The target is the arthropod protein spaetzle 3.

Target sequence: MTSYPSFSQSWRGRRSANETVAPRAAGRRTKRDDPIPAPPTIDKNSEHRVDSCESRMEIMTPFWAENSAKEVRVIVNTKNFPQAIRVEICTRPTTSYCSGNCLCEQKYTWYRLLAYDPDNDCKGIFIDWFLYPSCCACRCKP

Starting binder sequence: MTLEEELDRLLDEHQDKLDELVRIVIEAERNGEDAREEIKRNRKELKPIFRRKLELVKEIEKNN

A model of the two together, with the target as the first chain:
Amino acid sequence: MTSYPSFSQSWRGRRSANETVAPRAAGRRTKRDDPIPAPPTIDKNSEHRVDSCESRMEIMTPFWAENSAKEVRVIVNTKNFPQAIRVEICTRPTTSYCSGNCLCEQKYTWYRLLAYDPDNDCKGIFIDWFLYPSCCACRCKP
Amino acid sequence: MTLEEELDRLLDEHQDKLDELVRIVIEAERNGEDAREEIKRNRKELKPIFRRKLELVKEIEKNN
Repeated sequence: MTSYPSFSQSWRGRRSANETVAPRAAGRRTKRDDPIPAPPTIDKNSEHRVDSCESRMEIMTPFWAENSAKEVRVIVNTKNFPQAIRVEICTRPTTSYCSGNCLCEQKYTWYRLLAYDPDNDCKGIFIDWFLYPSCCACRCKP
Repeated sequence: MTLEEELDRLLDEHQDKLDELVRIVIEAERNGEDAREEIKRNRKELKPIFRRKLELVKEIEKNN
């Protein structure tokens, strides 16, 4: 089992500062495009729905990772430009919310991150591809 | 100084060097200049910072 040490410390304090600035409506005052409907903020029924598979979600800013070829890369994070990713990891293989022959399956997705090769001083910085847990899906046999 | 405090300082130092590296690369691209020596110099300073960060993370995980 290979695992990275986690350097995902950039969310301490900074998340609070960045999140105090709410997204603004479009700056145009003459006309507005129809907004994408947000989930109703007063819909109490949505508070009672849960994901069928139990999972843990976190936002992380990785310091280093292995690419698709298992080569170690250092992820370029600067004070003004952190490269955050959203991961979601299954916490249980089964769920009481899905009947039958169902299991919770870990899904993955690719992220493009700016990185450098710690073992090659000549390459500068470049985009590479990294695979991370993305969601937990209930999958059933009929 | 705690291991976590030292890691915070190294994170700041690493971010400063990375910001410098990004500026070197962007300015060289914009001006059509060769920045390979400047990149190499910056990268040589990055190596010990990254190695020390790995050591600190391993020590913190061992103490958990």

All structures and binding effects described here are computed, and none has been measured.

Q: Do L to N at position 18, D to G at 19, K to R at 40 and F to Y at 50 give the starting binder better predicted affinity?

A: No, poorer predicted affinity. In the starting design, L18 rests against the target's V76 and Y116, D19 against T78, and F50 against W64, V74 and P118, while K40 only grazes the target. The variant cannot be placed reliably. Adding polar groups to nonpolar contacts may hurt, as may a helix-weakening glycine, but the effects cannot be separated. The start remains the working design.

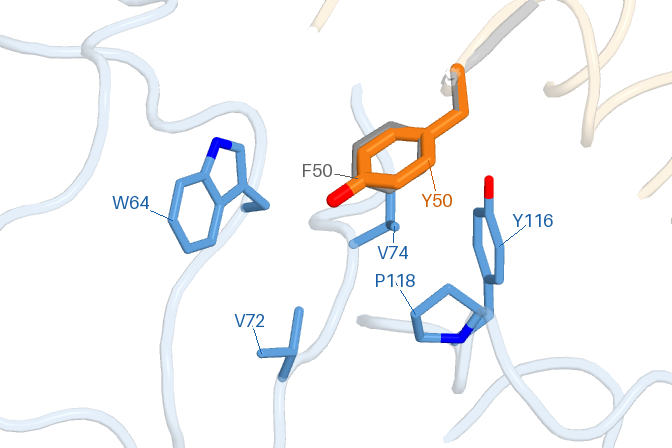
F to Y at position 50, overlaid on the earlier pose near target W64, V74 and P118, with the old side chain gray, the new one orange and target residues blue. Throughout, dashed lines are the polar contacts of just the one model drawn; the description keeps to bonds found in a majority of the models.

Q: Should L to F at position 7 go into an affinity-maturation round?

A: Yes; it is predicted to boost binding greatly. L7, on the binder's first helix, has no lasting contact, whereas F7 packs against the target's F63. The larger ring probably reaches an aromatic partner that leucine cannot. The binder's L54 also picks up F63, while its L11 moves from F63 to the target's R14. This variant becomes the working design.

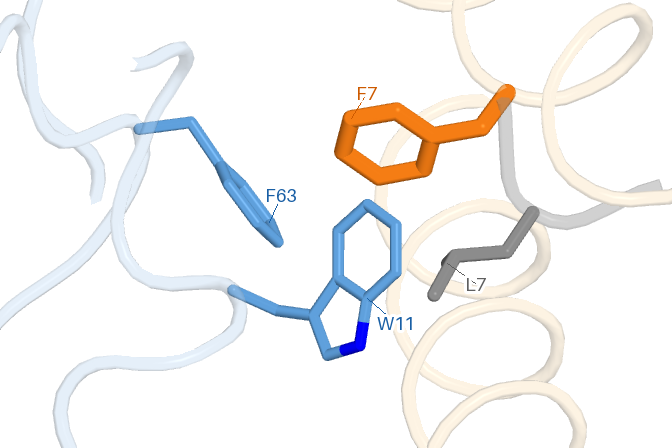
L to F at position 7, with target W11 and F63.

Q: With E to Q at position 4, would the binder be expected to hold the target more firmly?

A: No, less firmly in the prediction. The substitution removes a negative charge near the start of the first helix, but neither side chain engages the target consistently, so contacts do not explain the loss. E4 stays.

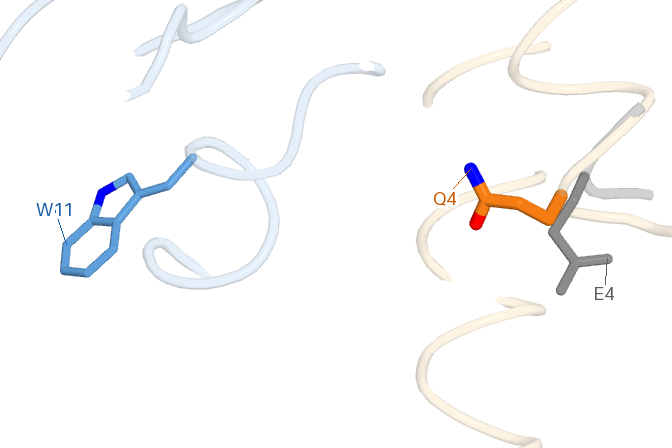
E to Q at position 4, with target W11.

Q: How do D to Q at position 12, D to Y at 16, L to F at 18 and K to N at 47 change predicted binding?

A: They erode it severely. The binder's D16 forms a salt bridge with target K79, and its K47 forms one with D121; neutral replacements can make neither. The ring at 18 also adds bulk where leucine meets V76 and Y116, while D12 has only glancing contacts to lose. No dependable pose emerges to show which matters most, and the variant is dropped.

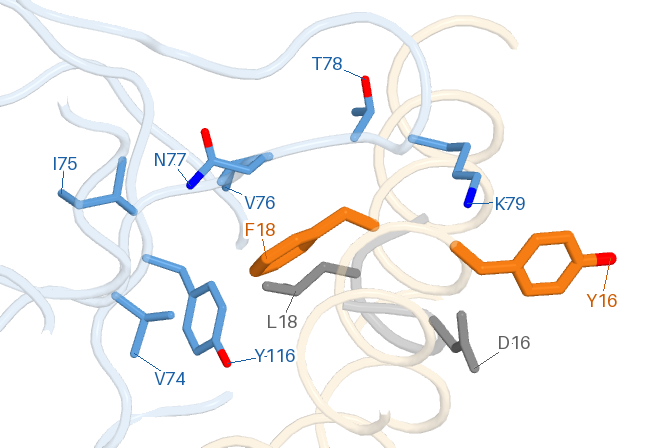
L to F at position 18 and D to Y at 16, with target V76, T78, K79 and Y116.

Q: Do L to Y at position 18, R to T at 43, I to L at 60 and E to L at 61 improve computed affinity over the working design?

A: No, computed affinity is much poorer. The binder adopts a different pose, in which Y18 touches target V76 and T78 but loses Y116. R43 had packed on Y116, paired with D121 and hydrogen-bonded to the nearby loop backbone; the short T43 meets only G124. New contacts from L60 to the target's F7 and F63, and from L61 to W64, apparently fail to compensate. None is kept.

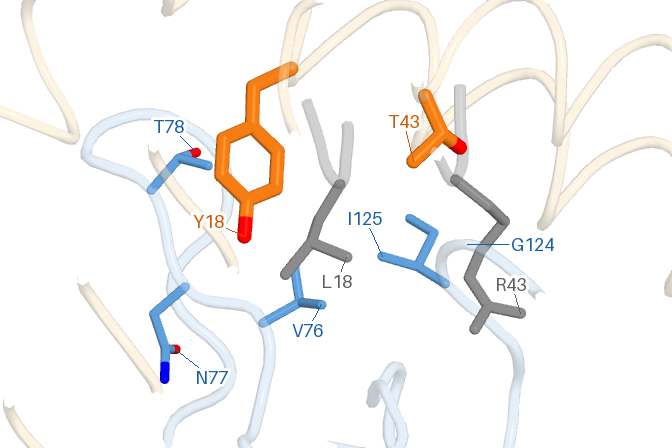
R to T at position 43 and L to Y at 18, with the old binder overlaid on the new pose near target V76, T78 and G124.

Q: Are L to E at position 11, L to I at 18, F to R at 50 and L to A at 54 worth taking into affinity maturation?

A: No; they are predicted to undermine binding badly. On the second helix, F50 and L54 cover the target's Y4, F63 and W64. Charged arginine and tiny alanine are plausibly poor covers for this aromatic surface. The variant also alters the leucines touching target R14 and V76, and it has no trustworthy pose.

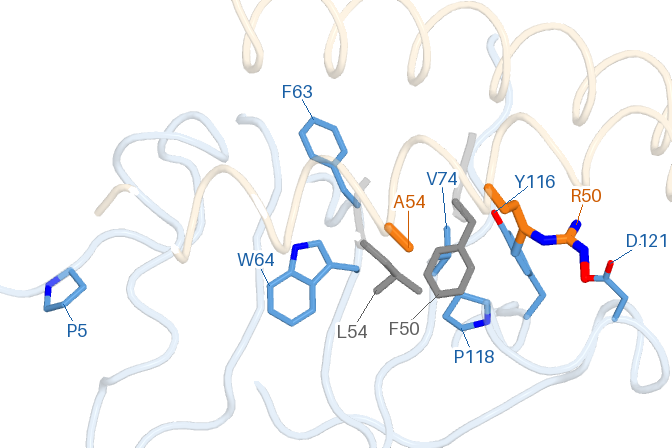
F to R at position 50 and L to A at 54, with target F63, W64, V74 and P118.

Q: Would L to V at position 18, L to Q at 46, V to A at 57 and E to A at 61 tighten the binder's modelled grip?

A: No, the modelled grip is far weaker. The binder's L18 and L46 both lean on target Y116, V57 touches P5 and F63, and E61 just brushes P5. Shrinking side chains and making position 46 polar probably thins this packing, though the variant's placement is too uncertain to tell. The working design stands.

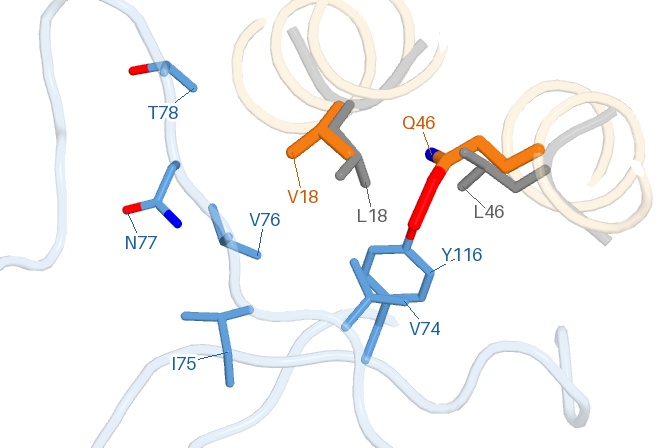
L to V at position 18 and L to Q at 46, with target V74, V76 and Y116.

Q: What does L to W at position 18 do to predicted binding?

A: It erodes it sharply. Leucine fits against the target's V76 and Y116, but tryptophan alone is enough to leave the binder without a reliable pose. Both are hydrophobic, so the likely problem is the size and shape of the rigid double ring. L18 stays.

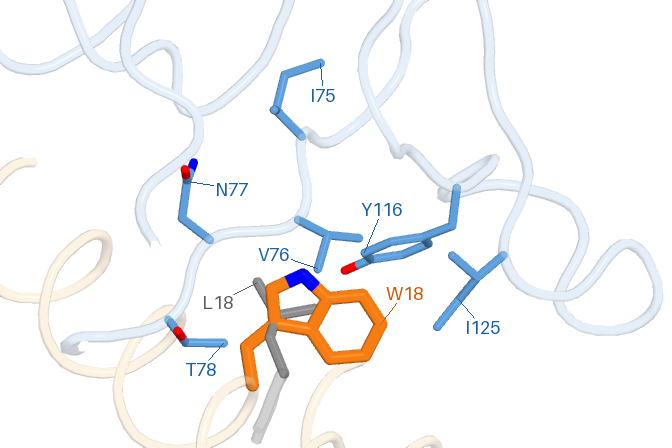
L to W at position 18, with target V76, T78, Y116 and I125.

Q: Do V to I at position 22, R to F at 43, K to R at 47 and L to M at 54 raise predicted affinity?

A: Yes, predicted affinity is better. I22 reaches the target's F81, where V22 only skimmed the surface. F43 gives up arginine's polar bonds but packs on Y116, D121 and G124. R47 keeps the salt bridge to D121 and adds a hydrogen bond to the P118 backbone, perhaps offsetting that loss. M54 retains F63 and W64 but releases Y4 and P5.

As the pose shifts, the binder's Q15, L18 and D19 gain contacts with target N77, T78 and N80, respectively, while L21 leaves I125 and K58 leaves S3. No single substitution can be credited, and all four enter the working design.

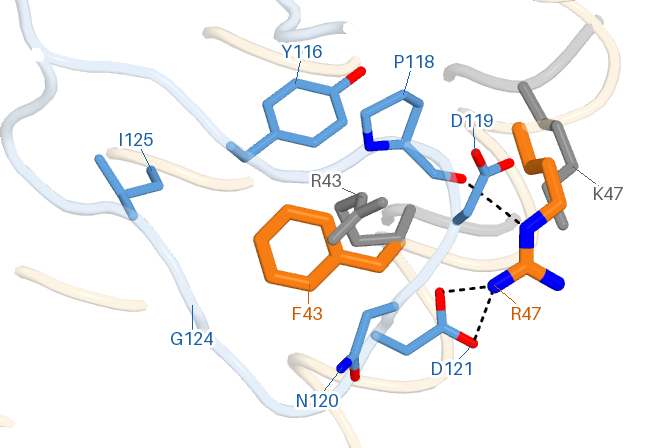
R to F at position 43 and K to R at 47, with target Y116, P118, D121 and G124.

Q: Should H to Q at position 14, R to L at 23, F to K at 50 and V to M at 57 advance to affinity maturation?

A: No; they seem to undermine binding in the prediction. In a different pose, Q14 lacks histidine's hydrogen bond to target Y116, M57 loses F63, and L23 makes no regular contact. K50 finds a salt bridge with D121, probably a poor trade for phenylalanine's packing across F63, W64, V72, V74 and P118.

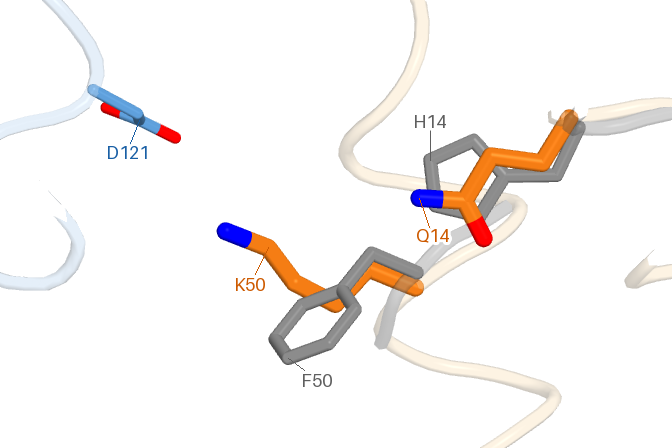
F to K at position 50 and H to Q at 14, with the old binder overlaid on the new pose near target D121.

Q: With Q to R at position 15, L to T at 46, I to N at 60 and E to V at 61, is a firmer hold expected?

A: No, a much looser hold is expected. The binder's Q15 lies against target N77 and T78, and L46 against Y116, while positions 60 and 61 contribute little contact. Arginine may disturb the first site and the shorter, polar threonine the second, but no credible pose is available to check. The variant is set aside.

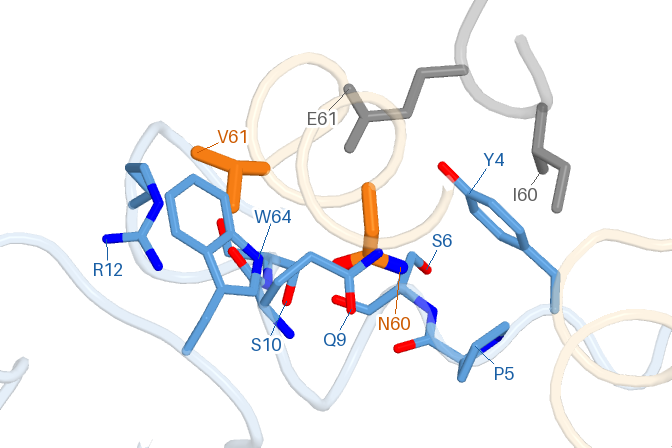
E to V at position 61 and I to N at 60, overlaid on the earlier pose near target P5, Q9 and W64.

Q: How is binding predicted to respond to F to R at position 7, L to I at 18, K to R at 40 and L to V at 46?

A: It is predicted to weaken greatly. I18 and V46 keep their predecessors' target partners, and R40 stays marginal. The clearest change is that R7 loses target F63. The pose shifts, bringing the binder's L11 and H14 onto F63 while F50 loses V72 and V57 loses F63. The missing ring is a likely cause, though it is not isolated here. F7 and the others stay.

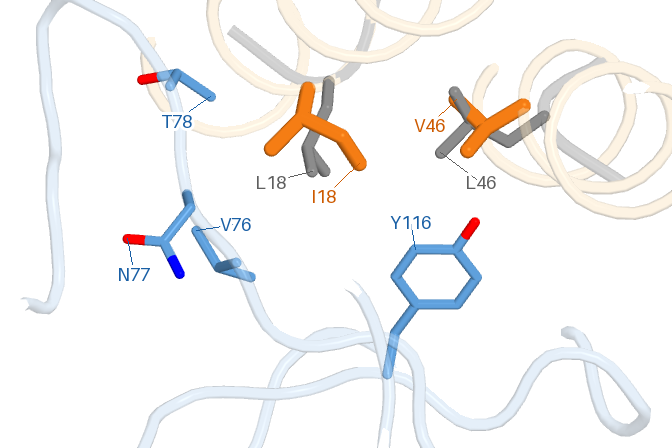
L to I at position 18 and L to V at 46, with target V76, T78 and Y116.

Q: Do F to L at position 7, D to E at 19, K to R at 40 and N to Q at 63 give better computed affinity than the working design?

A: No, far poorer computed affinity. L7 fails to reach the target's F63, and the binder's M54 loses it too as the pose shifts. The longer E19 trades aspartate's hydrogen bonds with T78 and N80 for one to the K79 backbone. R40 gains a salt bridge with D121, and Q63 stays clear of the target. Undoing the earlier gain at position 7 probably explains part of the decline. The variant is discarded.

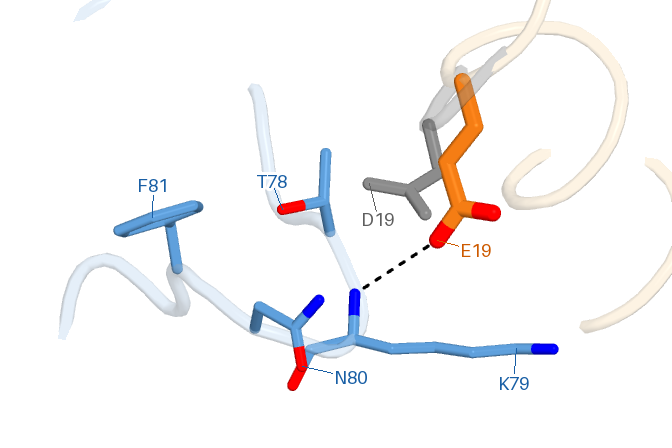
D to E at position 19, with target T78, K79, N80 and F81.

Q: Does I to V at position 60 belong in an affinity-maturation round?

A: No; it is predicted to undermine binding. V60 touches the target's F7 and W11, where I60 had no persistent partner. However, the pose shifts, and the binder's D19 loses its hydrogen bond to T78 and its packing on N80. A new contact at the end of the second helix may thus cost better ones elsewhere.

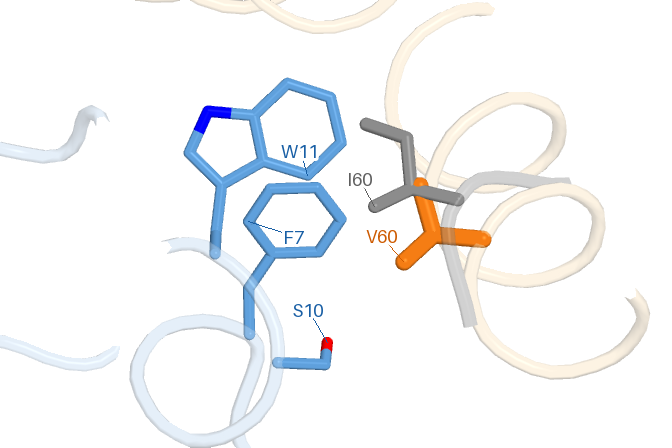
I to V at position 60, with the old binder overlaid on the new pose near target F7, S10 and W11.

Q: Would D to A at position 8, L to V at 18, F to K at 50 and K to A at 53 make the modelled binder hold on more firmly?

A: No, far less firmly in the model. D8 has no stable contact to lose, but L18 meets target V76, T78 and Y116, F50 covers the patch around W64, and K53 lies against F63. Shortening two of these and charging the other probably strips away nonpolar packing. The pose is unresolved, and nothing is carried forward.

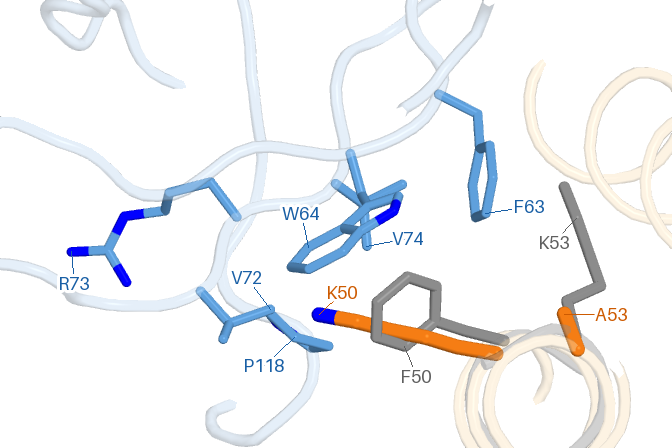
F to K at position 50 and K to A at 53, overlaid on the earlier pose near target F63, W64, V74 and P118.

Q: How does K to M at position 53 change predicted binding?

A: It leaves predicted binding about as is. Both side chains pack on target F63, suggesting that lysine's carbon chain matters here more than its charge. In a shifted pose, the binder's D19 gains contact with F81 and the N80 backbone, while Q15 loses N77 and V57 loses F63. The working design keeps K53.

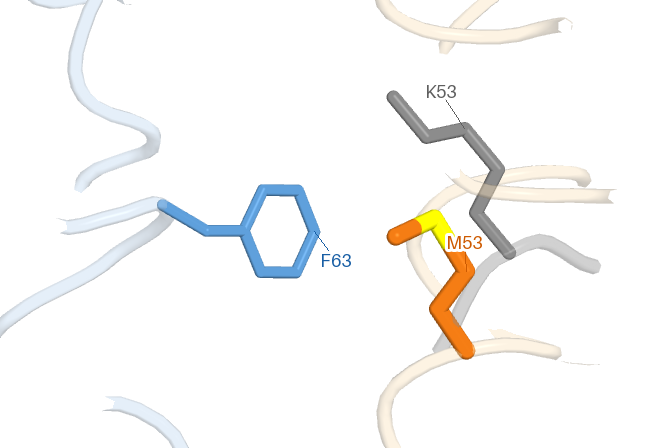
K to M at position 53, with target F63.

Q: Does N to F at position 64 improve the binder's predicted affinity?

A: No, predicted affinity is poorer. Neither version of the binder's last residue settles against the target, and its K40 even gains contact with D121. Contacts offer no explanation for the loss. N64 is retained.

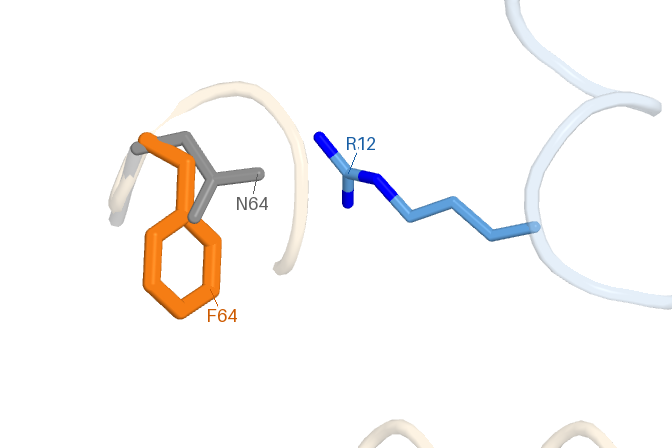
N to F at position 64, with the old binder overlaid on the new pose near target R12.

Q: Should affinity maturation include K to L at position 40, F to M at 43, F to I at 50 and V to K at 57?

A: No; they are predicted to undermine binding heavily. The variant removes F43's ring from target Y116 and G124, removes F50's ring from the W64 patch, and places a charge where V57 meets F63. K40 was only peripheral. Methionine and isoleucine may lack the breadth of the rings, but without a convincing pose the blame cannot be assigned.

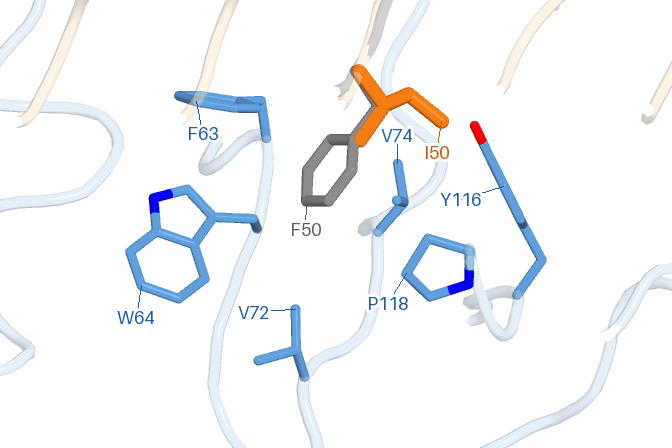
F to I at position 50, overlaid on the earlier pose near target F63, W64, V74 and P118.

Q: With I to T at position 22, would the binder be expected to grip more firmly?

A: No, it is expected to grip less firmly. I22 packs on the target's F81, whereas the smaller, polar T22 merely grazes V76 and T78. The pose shifts, and although the binder's L21 regains I125, L18 loses T78 and D19 loses its hydrogen bonds to T78 and N80. Isoleucine's reach probably helps seat this part of the helix, so I22 stays.

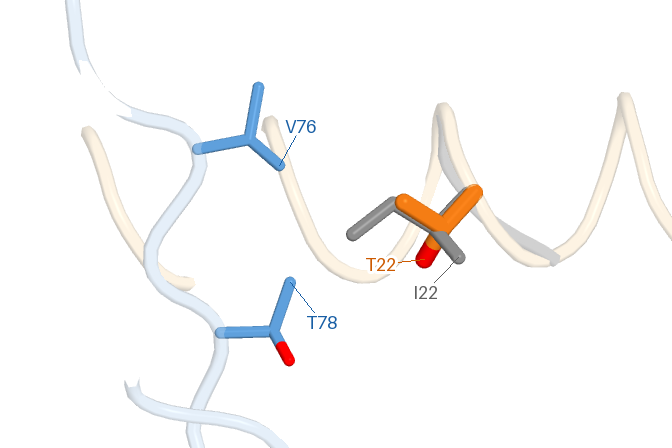
I to T at position 22, with the old binder overlaid on the new pose near target V76 and T78.

The best design overall carries F7, I22, F43, R47 and M54. It is predicted to bind far better than the start, with a confidently modelled interface.

Final binder sequence: MTLEEEFDRLLDEHQDKLDELIRIVIEAERNGEDAREEIKRNFKELRPIFRRKMELVKEIEKNN

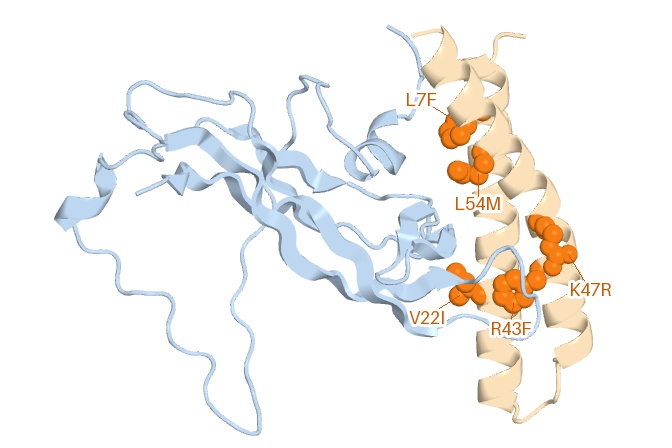
The whole final complex, with the target pale blue, the binder pale orange and side chains that differ from the start shown as orange spheres.

The predictions favor a binder that covers the target's aromatic surface around F63 and W64. Phenylalanine at binder position 7 has the clearest support. F50 spans this patch, helped by M54, V57 and a long side chain at 53, either lysine or methionine. Around target V76 and Y116, the predictions favor leucine at 18 and 46, alongside F43 and a hydrogen bond from H14, while I22 reaches F81. Polar contacts border this packing: binder D16 with target K79, D19 with T78 and N80, R47 with D121 and the P118 backbone, and R51 with D119.

The predictions disfavor tryptophan at 18, threonine at 22 and loss of the ring at 7. Every variant replacing L18, L46 or F50 fares worse, although nearly all carry other substitutions too. Positions with no steady contact also call for care, since single substitutions at 4, 60 and 64 each lower predicted binding.